User: Which surface of the target does this nanobody cover? The target is the BRCT domain of DNA ligase from Corynebacterium urealyticum.

Target sequence: IQADLLAGLSIVVTGTLEDFDRSSAKEAIESRGGKATGSVSKKTDYLVAGAKAGSKLTKAEELGIPVLDEAGFHKLLSEGPGKGDAEED

Starting nanobody: QWQLVESGGGLVQAGGSLRLSCTASGFSSDNYEEGWYRQTAGNEREWVAFILGGGDPFYADSVKGRFTISRDNAKNTVYLQMNSLKPEDTAVYYCATRDLYSRSRRRYWGQGTPVTVSS

The predicted pose of the binder on its target:
């Protein structure tokens, strides 16, 4: 596990994931240097939305926070955030 | 260059249906959120539905059970099927997209397609 892969990132997880429960999602984020938080704010970098995601999803869309599904969460955990703009192929 | 082209808006009686289409060019759908927002006069845009790169759809509570979002990746087109329309669904509907892995929060917007639901 790369301990600084998610350094500086604030991530909220909401709803039900298939491969994670609340504890294991939090541990996955924190072991990579990220911050797992319970509330969506302007400082939130990603919302991870599982099944039955509720009002946090609405707030994320209102604030313009990128939303990932579980496949996107796995990609984030393995590769980290992308660059701010397009990569060449 | 990125372009979003909406179509399918119009006038419909309450209880009726419309299907909105949004065709995008200039990006791959695998890494993008695509969705629909709507705006009434004097109010801020509100999200309606979106579909993530993995195909998972999400809906605002006000439209659950009535609206369905879907994507045709071969055509780079997102559809919003709107059934059981109510006068309160009257709004300008905007297609929007955003890169899911960019740290930028920039959305790309279409021009909007008006929908009027008469009683």
């Amino acid at each position: 596990i790369q301990a600084d892969l998610l350094a500086g990132l604030s991530i909220v997880v909401t709803g039900t994931l298939e491969d994670f429960d609340r504890s294991s999602a939090k541990e996955a984020i924190e072991s990579r240097g990220g911050k797992a938080t319970g509330s969506v704010s302007k400082k939130t970098d990603y919302l991870v939305a599982g099944a039955k995601a509720g009002s946090k999803l609405t707030k994320a869309e209102e604030l313009g926070i990128p939303v990932l599904d579980e496949a996107g969460f796995h990609k984030l955990l393995s590769e980290g955030p992308g660059k701010g703009d397009a990569e060449e192929d | 260059q990125w372009q979003l082209v909406e179509s399918g808006g119009g006038l419909v009686q309450a209880g009726g249906s419309l299907r909105l289409s949004c065709t995008a060019s200039g990006f791959s759908s695998d890494n993008y959120e695509e969705g629909w927002y709507r705006q009434t006069a004097g109010n801020e845009r509100e999200w309606v539905a979106f579909i993530l790169g993995g195909g998972d759809p999400f809906y605002a509570d006000s439209v659950k059970g009535r609206f369905t979002i879907s994507r045709d990746n071969a055509k780079n087109t997102v559809y919003l099927q709107m059934n059981s329309l109510k006068p309160e669904d009257t709004a300008v509907y905007y297609c929007a997209t955003r890169d899911l892995y960019s740290r930028s929060r920039r959305r790309y917007w279409g021009q909007g397609t008006p929908v009027t639901v008469s009683s």

Expert: It covers a hydrophobic patch that includes the target's Leu57, Val67 and Leu68, bordered by the charged Asp45, Glu61, Asp69 and Lys75. Numbering is sequential along each chain, with no antibody scheme. All structures and outcomes here are computed, not measured.

User: How's binding affected by mutating the binder's leucine 52 to glycine and aspartate 56 to tyrosine?

Expert: Positively, the prediction says, so this becomes the parent sequence, on which new designs are built and judged. In CDR2, Leu52 rests against the target's Val67, Leu68 and Asp69, whereas Gly52 only grazes Asp69. The backbones of binder Gly55 and Tyr56 now hydrogen-bond to that aspartate. Less bulk may let the loop settle closer, and removing Asp56 may ease repulsion, but the effects aren't separated.

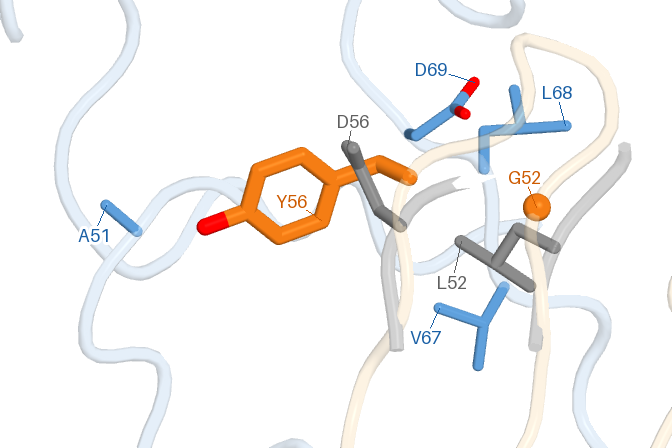
Leucine 52 to glycine and aspartate 56 to tyrosine, with old side chains gray, new ones orange, and target Ala51, Val67, Leu68 and Asp69 blue. These views use one predicted model apiece and draw its polar contacts as dashes; a bond that most other predictions lack is treated as absent in the text.

User: What do phenylalanine 58 to isoleucine and serine 104 to threonine do to binding?

Expert: They greatly weaken predicted binding, and the parent sequence stays. Binder Phe58 lies against target Ala49, Leu57 and Asp69, while Ser104 in CDR3 hardly reaches target Glu88. Losing the ring is the likelier cause, but this design has no reliable pose to inspect.

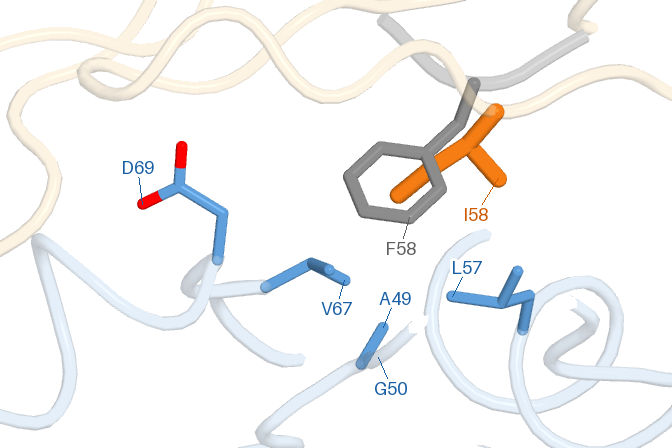
Phenylalanine 58 to isoleucine, near target Ala49, Leu57 and Asp69.

User: Does the arginine 105 to glutamate variant bind more tightly than the parent sequence?

Expert: No, less tightly as modelled, so it is dropped. Arg105 in CDR3 hydrogen-bonds to the backbone of target Lys42 and Thr44. Glutamate cannot donate such bonds and finds no lasting contact.

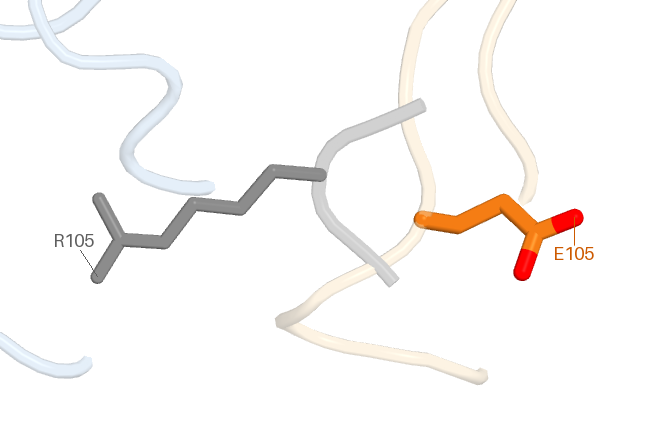
Arginine 105 to glutamate, with the old binder laid onto the new pose and no target residue near enough to draw.

User: With phenylalanine 58 to serine, is binding tightened or loosened?

Expert: Greatly loosened, by the look of the prediction, so Phe58 stays. The binder can't be placed with confidence, presumably because a small polar side chain cannot replace the ring covering target Ala49 and Leu57.

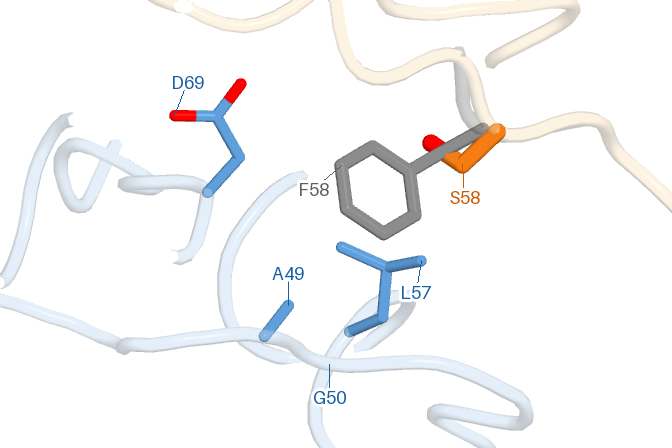
Phenylalanine 58 to serine, laid onto the earlier pose beside target Ala49, Leu57 and Asp69.

User: Are asparagine 31 to tryptophan and tyrosine 101 to phenylalanine expected to increase affinity?

Expert: Yes, an increase is expected, and both enter the parent sequence. In CDR1, Asn31 just brushes target Lys75, while Trp31 spreads over Ala71, Gly72 and Lys75 on that helix. Binder Phe101 loses tyrosine's hydrogen bond to the target's Gly72 backbone but still sits against Leu68, Lys75 and Leu76. This surface seems to suit nonpolar rings, though neither mutation is tested alone.

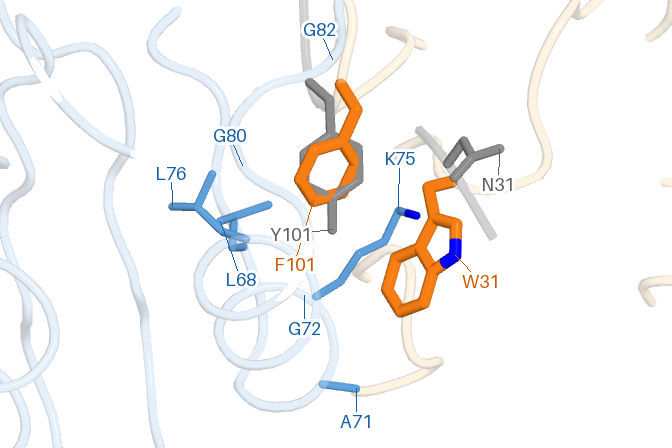
Asparagine 31 to tryptophan and tyrosine 101 to phenylalanine, with target Leu68, Ala71, Gly72, Lys75 and Leu76.

User: Predict the consequence of glycine 52 to arginine and arginine 98 to methionine for target engagement.

Expert: Much weaker engagement is predicted, and neither is kept. Binder Arg98 hydrogen-bonds to the backbone of target Gly64 and Ile65, which methionine's side chain cannot do, and arginine at 52 may crowd target Asp69. With no trustworthy pose, both explanations are guesses.

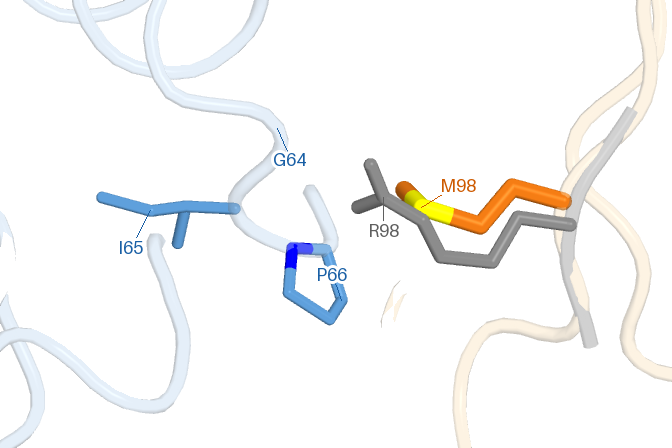
Arginine 98 to methionine, beside target Gly64, Ile65 and Pro66.

User: How's binding affected by glycine 54 to glutamate and glycine 55 to lysine?

Expert: Very negatively in the prediction, so the glycines stay. Binder Glu54 keeps its backbone hydrogen bond to target Asp69 and reaches Ala71, but binder positions 55 and 56 lose their bonds to that aspartate. The loop may need glycine's flexibility to curl around the carboxylate.

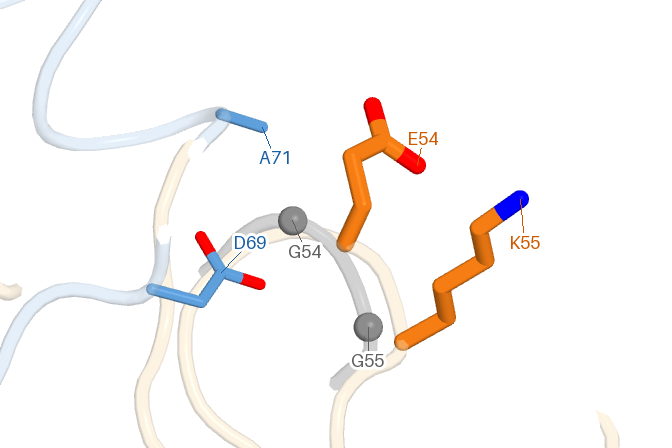
Glycine 54 to glutamate and glycine 55 to lysine, with target Asp69 and Ala71.

User: What do tryptophan 31 to tyrosine and leucine 100 to phenylalanine do to binding?

Expert: Nothing notable; predicted binding holds steady, and the parent sequence stands. Binder Tyr31 still covers target Gly72 and Lys75 and adds hydrogen bonds to Asp69. Binder Phe100 gains contact with target Val67 but loses Leu100's backbone bond to target Tyr46. Gains and losses appear to cancel.

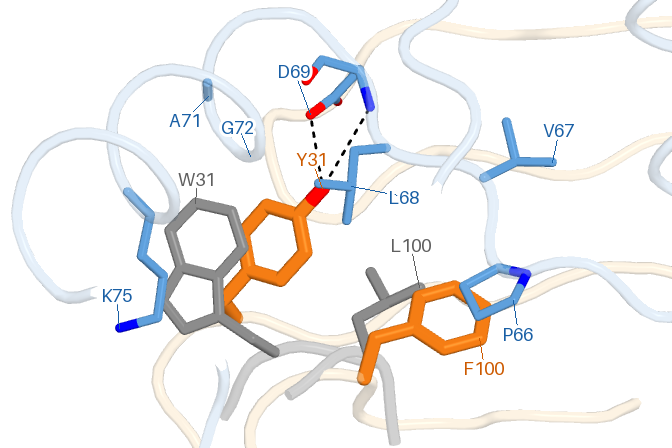
Tryptophan 31 to tyrosine and leucine 100 to phenylalanine, with target Pro66 through Asp69, Gly72 and Lys75.

User: Does the design with arginine 98 to lysine and arginine 103 to serine bind more tightly than the parent sequence?

Expert: No, about as tightly in the model, and it isn't adopted. Binder Lys98 still bonds to the target's Gly64 backbone, which may be enough, although arginine's contacts with Ile65 and Pro66 go. Binder position 103 only skims the target's tail either way.

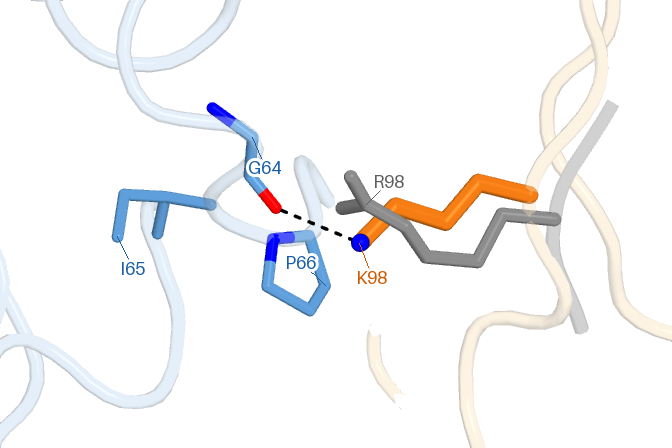
Arginine 98 to lysine, beside target Gly64, Ile65 and Pro66.

User: With phenylalanine 58 to alanine, is binding tightened or loosened?

Expert: Sharply loosened, as computed, so the mutation is discarded. Alanine retains only target Leu57 among the ring's partners. Binder Tyr56 moves onto target Ala49 and Leu57, while binder Gly54 and Gly55 lose their bonds to target Asp69. This suggests that Phe58 also holds CDR2 in position.

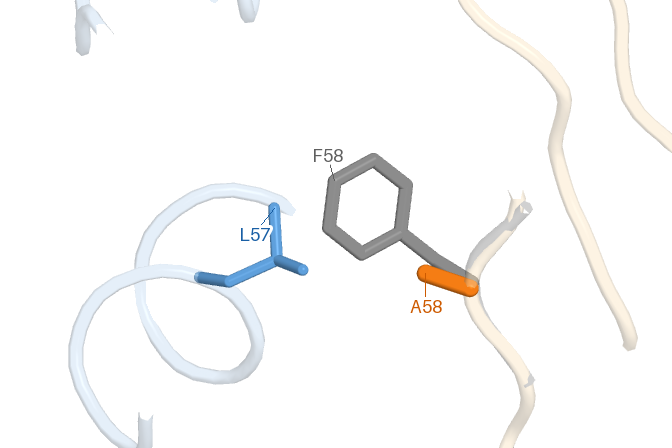
Phenylalanine 58 to alanine beside target Leu57, with the old binder laid onto the new pose.

User: Are tryptophan 31 to glutamate and arginine 105 to histidine expected to increase affinity?

Expert: No; a decrease is expected, and neither carries forward. Binder Glu31 trades tryptophan's broad helix contact for a salt bridge to target Lys75. Binder His105 leans on target Tyr46 and Pro66 but gives up arginine's bond to the Thr44 backbone and its salt bridge to Asp45. The new contacts apparently don't repay the losses.

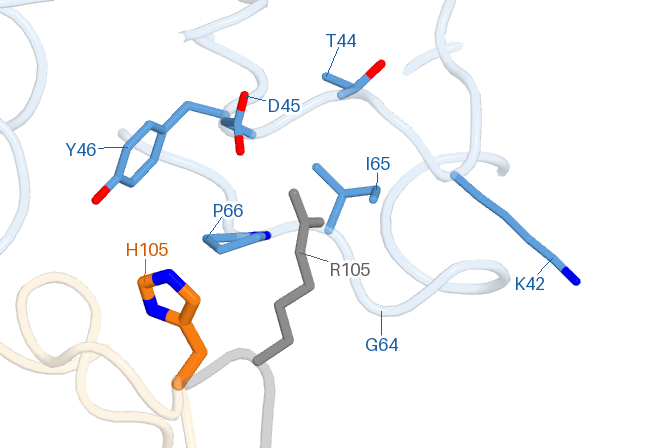
Arginine 105 to histidine, with target Thr44, Asp45, Tyr46 and Pro66.

User: Predict the consequence of tyrosine 32 to arginine and tyrosine 56 to aspartate for target engagement.

Expert: Stronger engagement is predicted, making this the parent sequence. Binder position 32 has no stable target contact before or after. The restored Asp56 keeps the backbone bond to target Asp69 but brings like charges together. Binder Phe101 and Arg105 gain contact with target Gly72 and Pro66, respectively, yet contacts at the mutated sites don't explain the improvement.

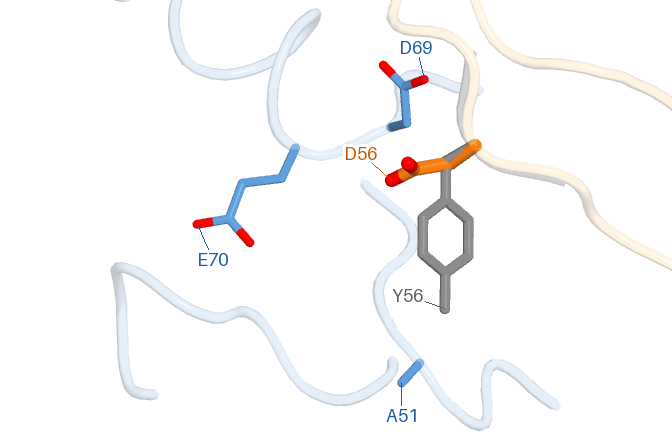
Tyrosine 56 to aspartate, near target Ala51, Asp69 and Glu70.

User: How's binding affected by phenylalanine 101 to tyrosine and serine 104 to aspartate?

Expert: Negatively, as modelled, so both are dropped. Binder Tyr101 hydrogen-bonds to the target's Gly72 backbone but loses phenylalanine's packing against Tyr46 and Gly72. Binder position 104 makes no persistent contact either way. Burying a hydroxyl may be costly, as may adding negative charge near an acidic target.

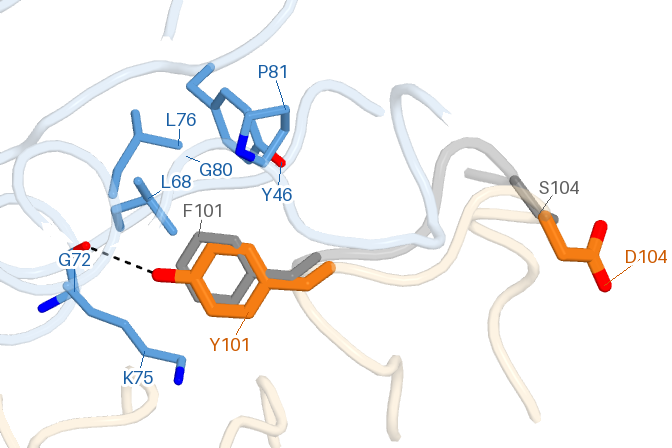
Phenylalanine 101 to tyrosine and serine 104 to aspartate, with target Tyr46, Leu68, Gly72, Lys75 and Leu76.

User: What does arginine 32 to threonine do to binding?

Expert: It weakens predicted binding, so Arg32 stays. Neither residue holds a target contact, though binder Phe101 slips off target Gly72. Arginine may help indirectly, through loop shape or long-range attraction to the acidic target.

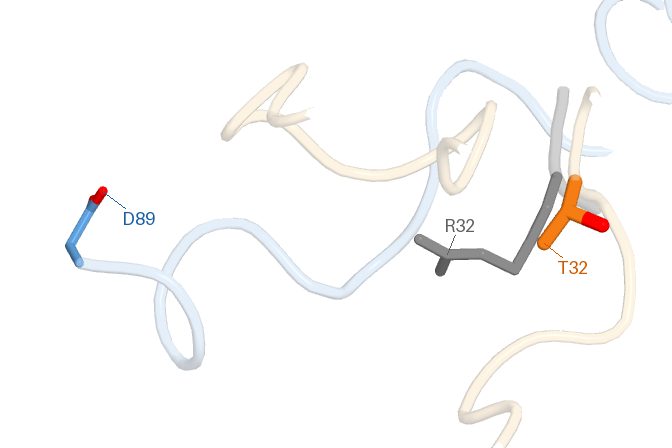
Arginine 32 to threonine, with target Asp89.

User: Does the design with phenylalanine 101 to tyrosine and arginine 103 to threonine bind more tightly than the parent sequence?

Expert: No, less tightly by prediction, and it is set aside. Binder Tyr101 again swaps packing on target Gly72 for a hydrogen bond, and binder Thr103 loses arginine's contact with target Gly84. Binder Leu100 also loses its bond to target Tyr46. The recurrence points toward the hydroxyl without isolating it.

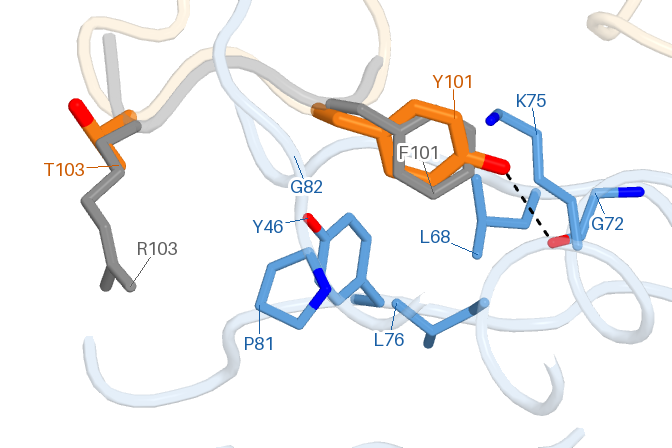
Phenylalanine 101 to tyrosine and arginine 103 to threonine, with target Tyr46, Leu68, Gly72, Lys75 and Leu76.

User: With glycine 52 to leucine and arginine 107 to tyrosine, is binding tightened or loosened?

Expert: Much loosened in the model, leaving the parent sequence unchanged. Binder Leu52 regains contact with target Val67, Leu68 and Asp69, but binder Phe58 comes away from Asp69. In CDR3, Tyr107 replaces a salt bridge to target Glu61 with a hydrogen bond. Crowding, lost charge pairing or both could be responsible.

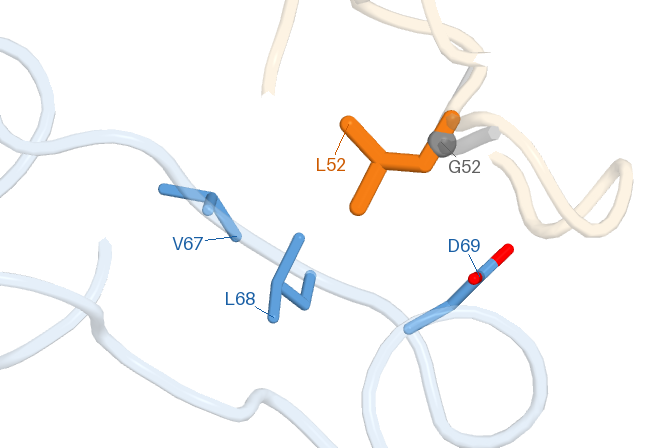
Glycine 52 to leucine, beside target Val67, Leu68 and Asp69.

User: Is glutamate 33 to asparagine expected to increase affinity?

Expert: Yes, an increase is expected, and the mutation is kept. Glu33 in CDR1 sits near the target's similarly charged Glu61. Neutral Asn33 hydrogen-bonds to the target's Val67 backbone, and framework Tyr37 settles against Glu61. Relief of repulsion and the added bond plausibly both help.

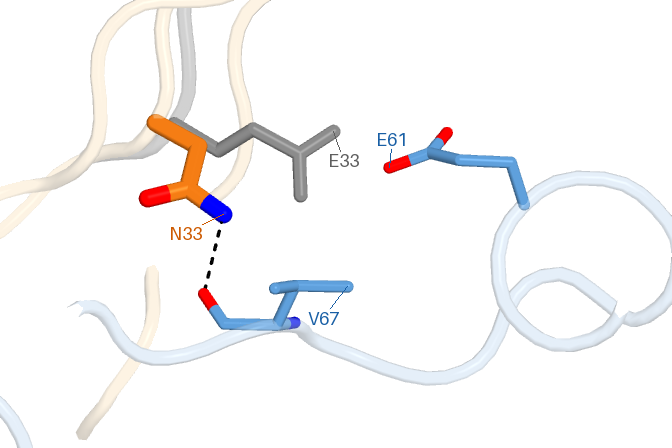
Glutamate 33 to asparagine, with target Glu61 and Val67.

User: Which design comes out best overall?

Expert: That last one, predicted to bind far better than the start. It carries asparagine 31 to tryptophan, tyrosine 32 to arginine, glutamate 33 to asparagine, leucine 52 to glycine and tyrosine 101 to phenylalanine.

Final sequence: QWQLVESGGGLVQAGGSLRLSCTASGFSSDWRNEGWYRQTAGNEREWVAFIGGGGDPFYADSVKGRFTISRDNAKNTVYLQMNSLKPEDTAVYYCATRDLFSRSRRRYWGQGTPVTVSS

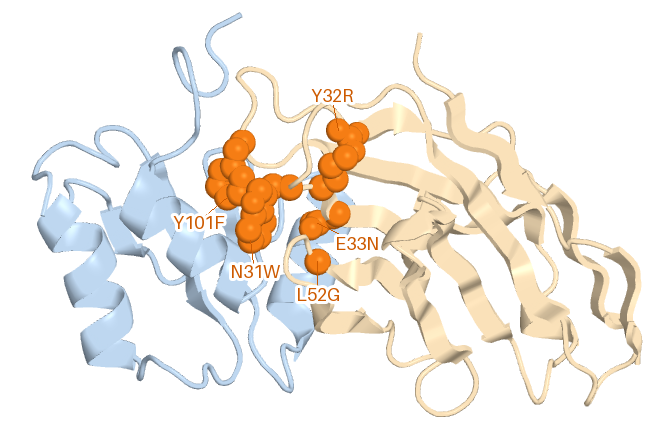
The final complex, target pale blue and binder pale orange, with side chains that differ from the start as orange spheres.

User: What does this target want from a binder?

Expert: The predictions favor aromatic rings on its nonpolar surfaces. Binder Phe58 on target Ala49 and Leu57 is the clearest case, alongside the untested Trp47 and Phe50. Around the target's Gly72 and Lys75, they favor binder Phe101 and tryptophan, or perhaps tyrosine, at 31.

They also favor glycines at binder positions 52, 54 and 55, where the CDR2 backbone meets target Asp69, and neutral asparagine at 33 near target Glu61. Arginine or lysine at 98 and arginines at 105 and 107 appear to suit the target's backbone carbonyls and acidic side chains, while binder Arg32 helps without a steady contact.

They argue against smaller, nonaromatic residues at binder position 58 and glutamate at 33 or 105. Less certainly, since the evidence comes from paired mutations, they disfavor bulk at 52, long charged side chains at 54 and 55, and tyrosine at 101.